# Fitting a minibinder to Nannocystis RNA 2',3'-cyclic phosphodiesterase

A methionine projects from a helix at this site on the Nannocystis RNA 2',3'-cyclic phosphodiesterase, offering a flexible, greasy side chain. Around it lie aliphatic and acidic residues and an arginine-bearing loop.

Target sequence: MPRLFIGIDLPEGVDDHLEMMCYGLPEARWEGADKFHLTLRFIGEVDGRVHREIVDALQELDSPSFMLGLKGMGVFPPRGVPTSVWAGLADPGPVIALRQKVDACLRKVPDVPPDPRKFTPHVTIARVGDCELDDVMVYLTEHALMRTELFPVERVLLFSSTKTHRGSAYRIEAAFPLRPV

Starting 92-residue minibinder: DDFDWMLLVLEDRQGNPKLLVLLFRGKLYVVRPGDGVKILEVKPDEAREAKKLMEEAEKELAENKDSSDEVIKQIVQKYADKLNELIKRIEQ

Predicted starting complex, target first:
Amino acid sequence: MPRLFIGIDLPEGVDDHLEMMCYGLPEARWEGADKFHLTLRFIGEVDGRVHREIVDALQELDSPSFMLGLKGMGVFPPRGVPTSVWAGLADPGPVIALRQKVDACLRKVPDVPPDPRKFTPHVTIARVGDCELDDVMVYLTEHALMRTELFPVERVLLFSSTKTHRGSAYRIEAAFPLRPV
Amino acid sequence: DDFDWMLLVLEDRQGNPKLLVLLFRGKLYVVRPGDGVKILEVKPDEAREAKKLMEEAEKELAENKDSSDEVIKQIVQKYADKLNELIKRIEQ
């Protein structure tokens, strides 16, 4: 069964910017332009009934649109051996608020329990678990000044993810407009 | 087993970089305009000195976030000079 998550897609200019960063780190597994996104909420595998309940619940989403920019670099885990590197946000406040609204909608779906994990909004660039640690630190240092232009966030997407021979393939299952401001 | 790293970015208001320094596990990763990353092994006392300078720089820049471009430039230059002096000693 495909895995569901709720997120924000990025405009072509931002995808191009991130794709241009996908080099210079040996053994990295780069996400690539087709896969760059900001995850708001991971859901996982659900049956068709729960899928429909999620879509119906998200029809009630009422949150303002906002401007977003990517800025800076980080790693997961923040302590220990890094397994991924990511681009951060210039101002995470509106994204955090949007996540709270999404969670409120999902409380109407009993089979989707709350996610207790701390929400750290980010856009994954690469999986780096197989990389030499010095190489990861060099990469972070080289891209420390990364930033993009601001772009509008006007909708939230429900994605499905399936495994392929080349990694995960993402599909947009539904879109939910944000309130114009 | 804990990995702590600290990054200092010294740049003017226009985003022109002067010096980038990352301190991690007894190494200093240094970037200057037009150069690649230089990796320096540092002794424990050198690491403590670097960390102190980086913390002082972050504090002073935060205290001056609303100051003029010239004040920011002076702070950036001051800490770039102090860190470059330490780097020079480490390289010897």
């Amino acid at each position: 069964m495909p895995r569901l998550f709720i997120g924000i897609d990025l405009p072509e200019g931002v995808d191009d910017h991130l794709e241009m960063m996908c080099y210079g780190l040996p053994e990295a597994r780069w996400e690539g332009a087709d896969k760059f996104h900001l995850t708001l909420r991971f859901i996982g595998e659900v049956d068709g009934r729960v899928h429909r309940e999620i879509v119906d619940a998200l029809q009630e989403l009422d949150s303002p649109s906002f401007m977003l920019g990517l800025k800076g670099m980080g790693v997961f885990p923040p302590r220990g051996v890094p397994t991924s590197v990511w681009a951060g946000l210039a101002d995470p406040g509106p994204v955090i608020a949007l996540r709270q609204k999404v969670d409120a909608c999902l409380r109407k779906v009993p089979d989707v329990p709350p996610d207790p994990r701390k929400f750290t909004p980010h856009v994954t660039i690469a999986r780096v678990g197989d990389c030499e640690l010095d190489d990861v630190m060099v990469y972070l240092t080289e891209h420390a000044l990364m930033r993009t232009e601001l772009f509008p966030v006007e909708r939230v997407l429900l994605f499905s993810s399936t495994k392929t021979h080349r990694g995960s393939a993402y599909r947009i299952e539904a879109a939910f407009p944000l309130r114009p401001v | 087993d804990d990995f702590d790293w600290m990054l200092l970015v010294l740049e003017d208001r226009q985003g022109n970089p002067k010096l980038l320094v990352l301190l991690f596990r007894g190494k200093l990763y240094v970037v200057r305009p037009g150069d690649g990353v230089k990796i320096l092994e540092v002794k424990p006392d050198e690491a403590r000195e670097a960390k102190k300078l980086m913390e002082e720089a972050e504090k002073e820049l935060a205290e001056n976030k609303d100051s003029s471009d010239e004040v920011i430039k002076q702070i950036v230059q001051k800490y770039a000079d102090k860190l470059n002096e330490l780097i020079k000693r480490i390289e010897q």

The binder lays its strands across the target from L133 to L145, including that methionine, M137, while its N-terminal loop reaches target R79. All structures and effects here come from computational prediction, and none is measured. Each trial changes binder residues in the incumbent, the best design so far, and is judged against it.

## Trial 1: F3→I/L22→F

Loop residue F3 grazes target P78 and R79, and L22 in strand 2 rests on M137. The predicted effect of this pair: probable severe impairment. No reliable placement emerges to explain it, though phenylalanine may be too bulky at 22. The starting design stays.

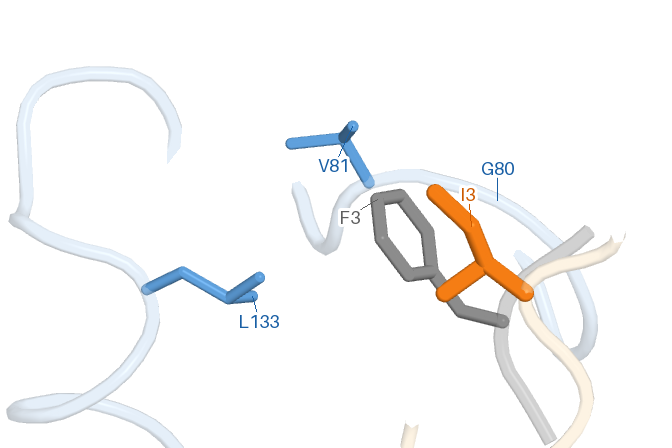
F3→I near target G80, V81 and L133, with the old side chain gray, the new one orange and target residues blue. Only one of the repeated predictions is pictured each time, with dashes for its possible hydrogen bonds; the text counts only contacts that most of the models share.

## Trial 2: F24→L/K27→E

F24 in strand 2 covers target L133 and M137, while K27 in strand 3 forms a salt bridge with D134. The pair appears highly detrimental to predicted binding and is dropped. The binder's position becomes uncertain. Losing the ring and setting an acid beside D134 are both plausible costs.

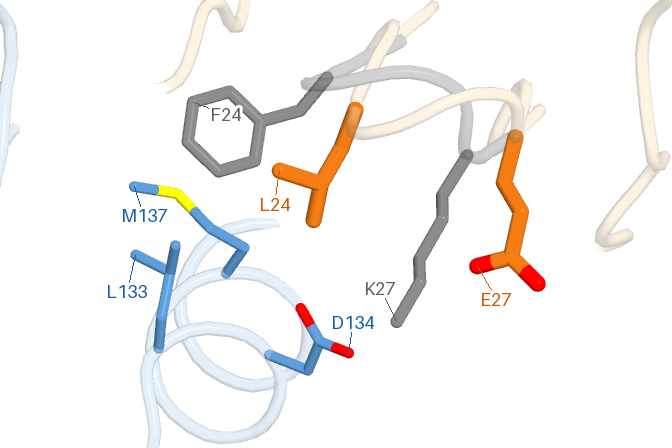
F24→L/K27→E beside target L133, D134 and M137.

## Trial 3: V9→I/F24→L

V9 in strand 1 touches target L145, and F24 lies on L133 and M137. With these changes, the binder is predicted to bind less tightly, so neither is kept. Again there is no trustworthy pose. A loss with K27 intact casts suspicion on F24→L, although V9→I could contribute.

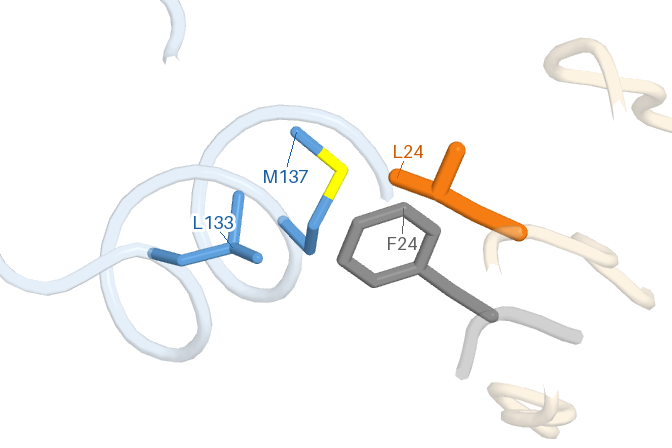
F24→L beside target L133 and M137.

## Trial 4: D4→E/W5→V/L22→N

In the N-terminal loop, D4 pairs with target R79 and W5 leans on M137, as does L22 from its strand. The modelled effect: probable large improvement, making this the incumbent.

E4 keeps the salt bridge and also lies along R79, V5 meets target V75 and M137, and N22 hydrogen-bonds to T141. Elsewhere, binder F3 gains a backbone hydrogen bond to target G80, V9 reaches A144, and Y29 settles against D134. A longer acid and a smaller hydrophobe may let the loop seat better, but no change is isolated.

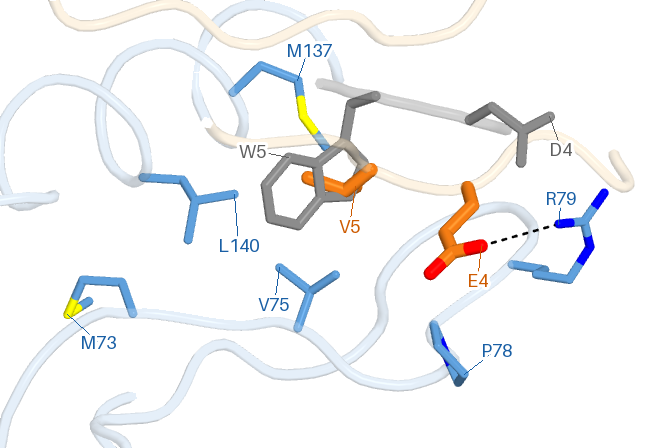
W5→V/D4→E among target V75, P78, R79 and M137.

## Trial 5: R25→Y/I39→Y

Loop residue R25 brushes target V81 and L133, and I39 in strand 4 sits against D134 and V138. The tyrosines appear very damaging to computed binding and are discarded. With no dependable complex to inspect, crowding by the rings is only a guess.

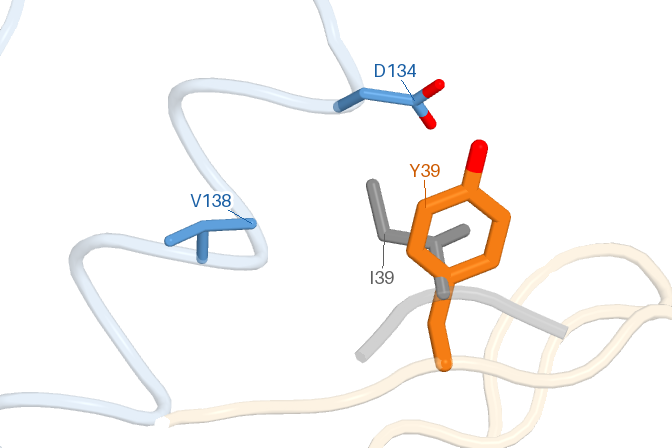
I39→Y beside target D134 and V138.

## Trial 6: D1→Y/N22→W/Y29→M

D1 skims the target's R79 loop, and N22 bonds to T141. Y29 in strand 3 hydrogen-bonds to target D134 and contacts M137 and T141. With all three replaced, the binder is expected to hold far less tightly, and the incumbent stands. The pose is unresolved, but methionine lacks tyrosine's hydroxyl, and tryptophan may overfill position 22.

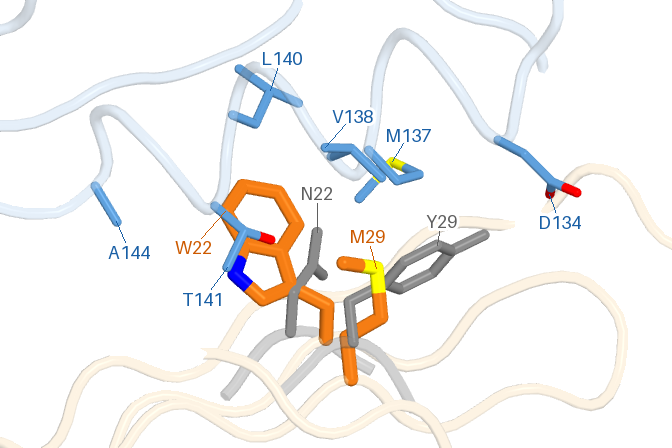
Y29→M/N22→W near target D134, M137, L140 and T141.

## Trial 7: V9→W/F24→I/Y29→F

V9 touches target A144, F24 covers L133 and M137, and Y29 bonds to D134. The prediction for this trio: probable heavy impairment, so it is set aside. No convincing arrangement results. Added bulk at 9, the missing ring at 24 or the missing hydroxyl at 29 could each be responsible.

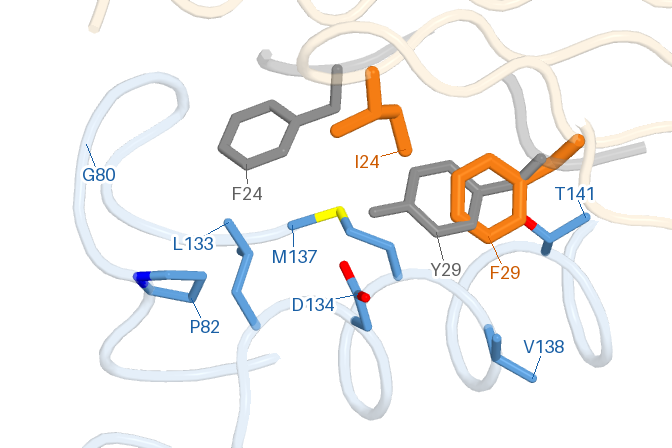
Y29→F/F24→I near target L133, D134, M137 and T141.

## Trial 8: D1→V/D2→E

Both terminal aspartates make only glancing contact with the target's R79 loop. Replacing them appears inconsequential for predicted binding, and the incumbent remains. V1 finds no lasting partner, while E2 rests against R79. The tip of the chain seems loosely engaged in this design.

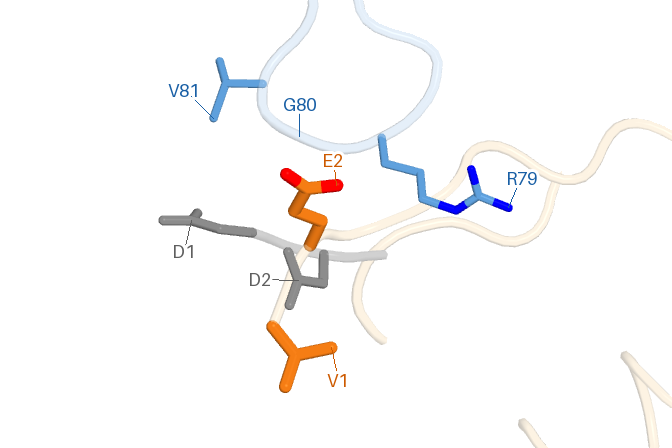
D2→E/D1→V beside target R79, G80 and V81.

## Trial 9: F24→S/R25→M

F24 lies over target L133 and M137, with R25 just reaching V81 and L133. With this pair, the modelled binder holds much less tightly, and neither change survives.

M25 contacts L133, but S24 hardly reaches M137, and binder Y29 slips off target T141. Small, polar serine probably leaves the hydrophobic patch uncovered, which the neighbouring methionine cannot make up for.

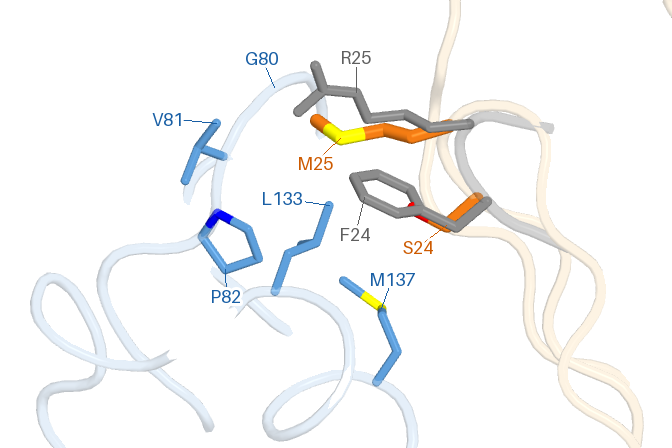
F24→S/R25→M near target V81, L133 and M137.

## Trial 10: V5→L/L7→K/F24→R

V5 touches target V75 and M137, L7 in strand 1 meets L140, T141 and A144, and F24 covers L133 and M137. The computed verdict: probable major impairment, with nothing carried forward. The binder has no clear placement, plausibly because burying charges against largely nonpolar surface is costly.

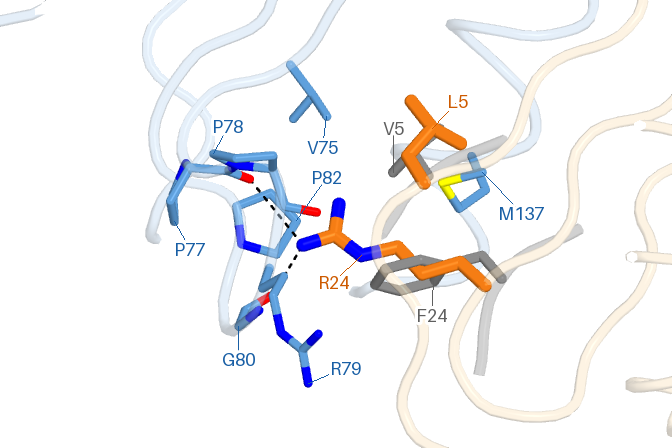
F24→R/V5→L near target V75, P78, G80 and M137.

## Trial 11: N22→I/F24→M

These strand 2 neighbours face the target helix, N22 at T141 and F24 at L133 and M137. The changes appear strongly detrimental to modelled binding and are rejected. No firm pose is available, but the result hints that hydrophobicity alone cannot replace a flat ring at 24. Branched isoleucine may also fit poorly at 22.

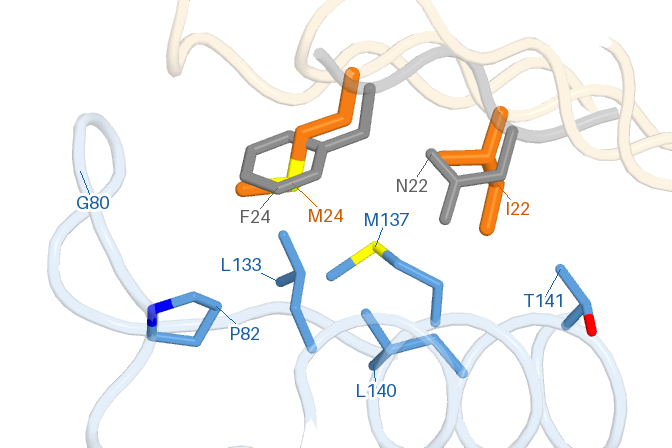
F24→M/N22→I beside target L133, M137, L140 and T141.

## Trial 12: D2→E/N22→L/K59→E

D2 grazes target R79, N22 bonds to T141, and K59 in the binder's first helix has no regular target contact. With these changes, the binder is predicted to bind about as tightly, so the incumbent holds.

Neither glutamate engages the target steadily. L22 meets target M137 and L140, while binder Y29 loses T141. Hydrophobic contact may roughly repay the lost hydrogen bond.

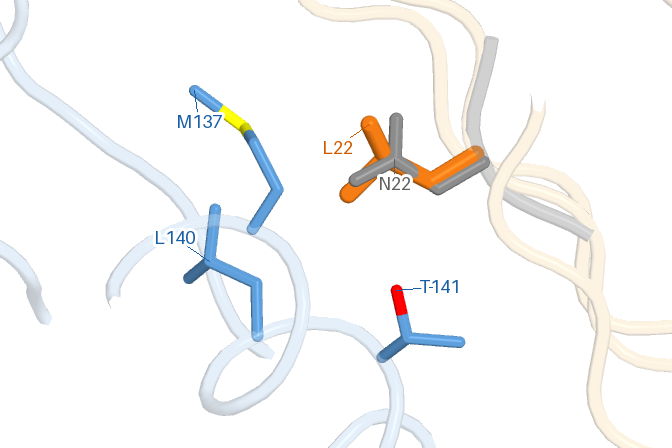
N22→L beside target M137, L140 and T141.

## Trial 13: F3→N/L7→V

F3 bonds through its backbone to target G80, and L7 rests on L140, T141 and A144. The predicted effect on binding: probable improvement, giving a new incumbent.

N3 preserves the backbone bond, V7 only brushes A144, and binder R25 now touches target G80. Position 3 evidently needs no ring for that bond. The smaller side chains may ease seating, though the contacts do not clearly explain the gain.

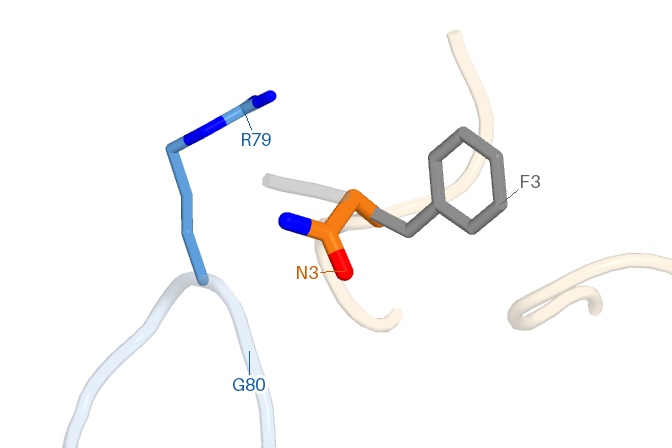
F3→N beside target R79 and G80.

## Trial 14: D1→L/E4→K

In this incumbent, both D1 and E4 form salt bridges with target R79. The changes appear detrimental to predicted binding and are dropped. L1 has no stable contact, K4 puts positive charge beside R79, and binder R25 leaves target G80. Trading attraction for repulsion is the likely cost.

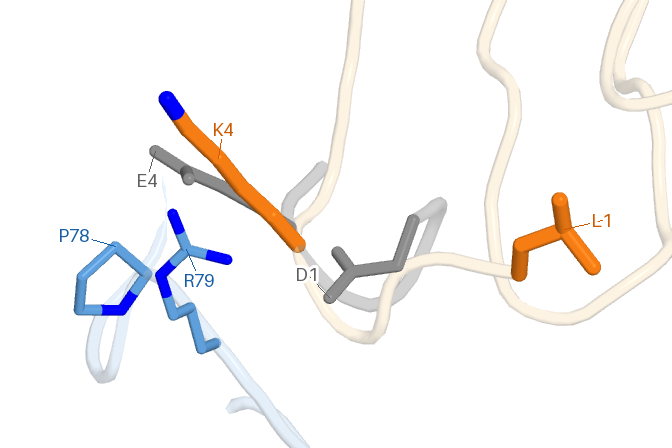
E4→K/D1→L beside target P78 and R79.

## Trial 15: P17→D/L20→A

P17 in a loop and L20 in strand 2 both lean on target L145. With them replaced, the binder is expected to bind less tightly, and the incumbent stays.

A20 still touches L145, but D17 does not, and binder E11 loses it too. Binder Y29 and I39 also lose packing against target D134. New contacts appear, including a backbone bond from binder V5 to target P78, but seemingly cannot offset the thinner cover on L145.

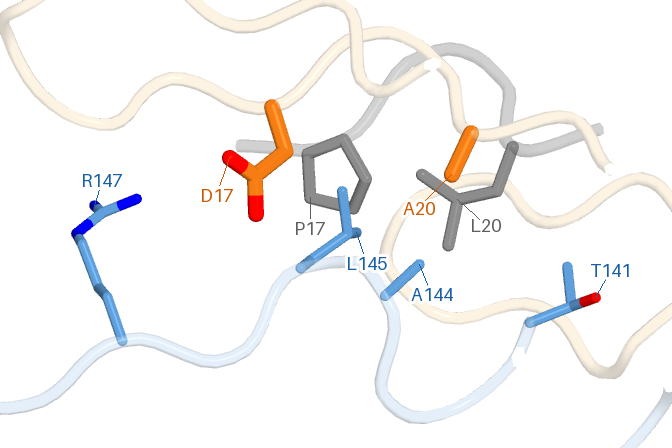
L20→A/P17→D near target T141, A144, L145 and R147.

## Trial 16: N22→L/V31→K

N22 hydrogen-bonds to target T141, which V31 in strand 3 also touches. The modelled result for this pair: probable improvement, and it becomes the incumbent.

L22 nestles against target M137 and L140, K31 lies against E142, and binder V37 picks up T141. Because N22→L is part of a wash in trial 12, lysine near an acidic residue is a tempting explanation. However, no salt bridge is seen there, and the backgrounds differ.

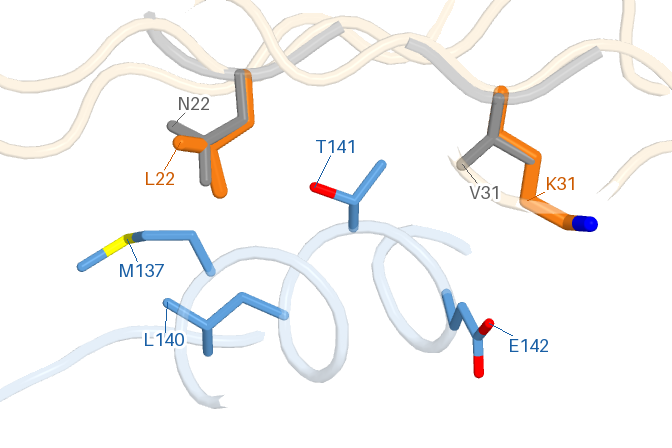
N22→L/V31→K beside target M137, L140, T141 and E142.

## Trial 17: D1→E/N3→H

D1 pairs with target R79, and N3 makes the backbone bond to G80. These changes appear harmful to computed binding and are not kept. H3 retains its bond, but E1 loses the salt bridge, and binder R25 comes off G80. Geometry seems to matter here as well as charge.

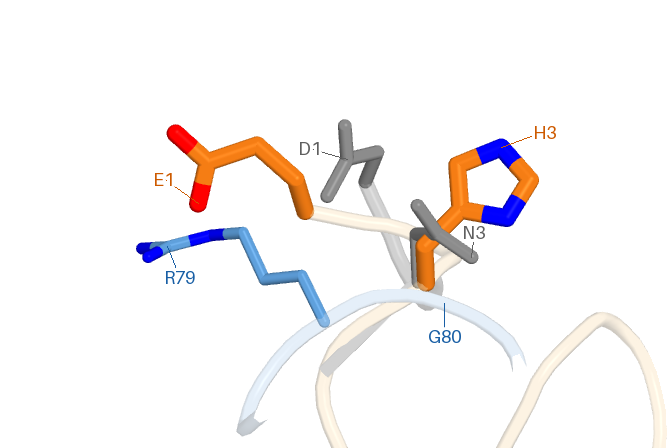
N3→H/D1→E beside target R79 and G80.

## Trial 18: E11→N/L20→V

E11 in strand 1 forms a salt bridge with target R147 and, like L20, touches L145. With this pair, the modelled binder holds just about as tightly, leaving the incumbent in place. N11 keeps L145 but loses the bridge, and V20 shifts to target T141. That charge pair may contribute little.

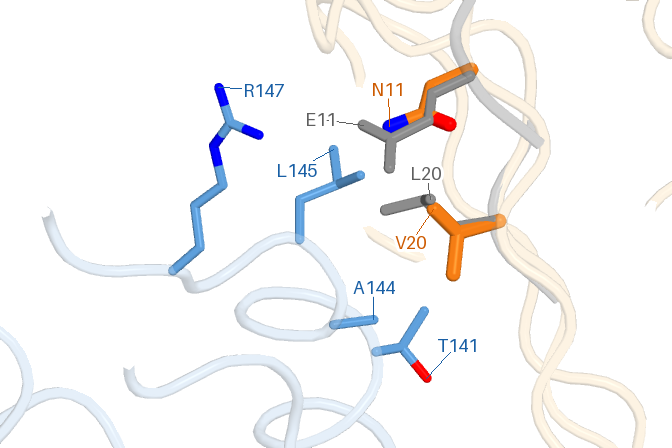
L20→V/E11→N near target T141, A144, L145 and R147.

## The best design and what this target wants

The best design comes from trial 16, with a confidently modelled interface and far better predicted binding than the start. It carries F3→N/D4→E/W5→V/L7→V/V31→K, with position 22 back at leucine.

Final sequence: DDNEVMVLVLEDRQGNPKLLVLLFRGKLYVKRPGDGVKILEVKPDEAREAKKLMEEAEKELAENKDSSDEVIKQIVQKYADKLNELIKRIEQ

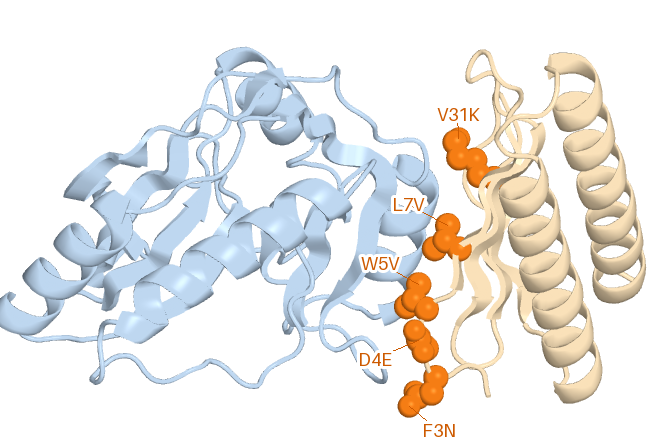
The final complex, with the target pale blue, the binder pale orange and side chains that differ from the start as orange spheres.

The predictions favor a hydrophobic centre, with binder V5, L22 and F24 gathered around target M137. Keep phenylalanine at 24: every variant replacing it fares worse, although each carries other changes too. Position 22 accommodates leucine or asparagine. Further along, nonpolar V9, P17 and L20 cover target L145.

Around that centre, they favor aspartate at 1 and glutamate at 4 facing target R79, and a backbone at 3 placed to bond with G80. The best design also offers target D134 a lysine at 27 and a tyrosine hydroxyl at 29, sets K31 beside E142, and covers V138 with aliphatic V37 and I39.

With the caution that these changes all come in combinations, the predictions argue against aromatic bulk at 9, 22 or 39, positive charge at 4, 7 or 24, an acid at 27, and stripping the nonpolar cover from target L145.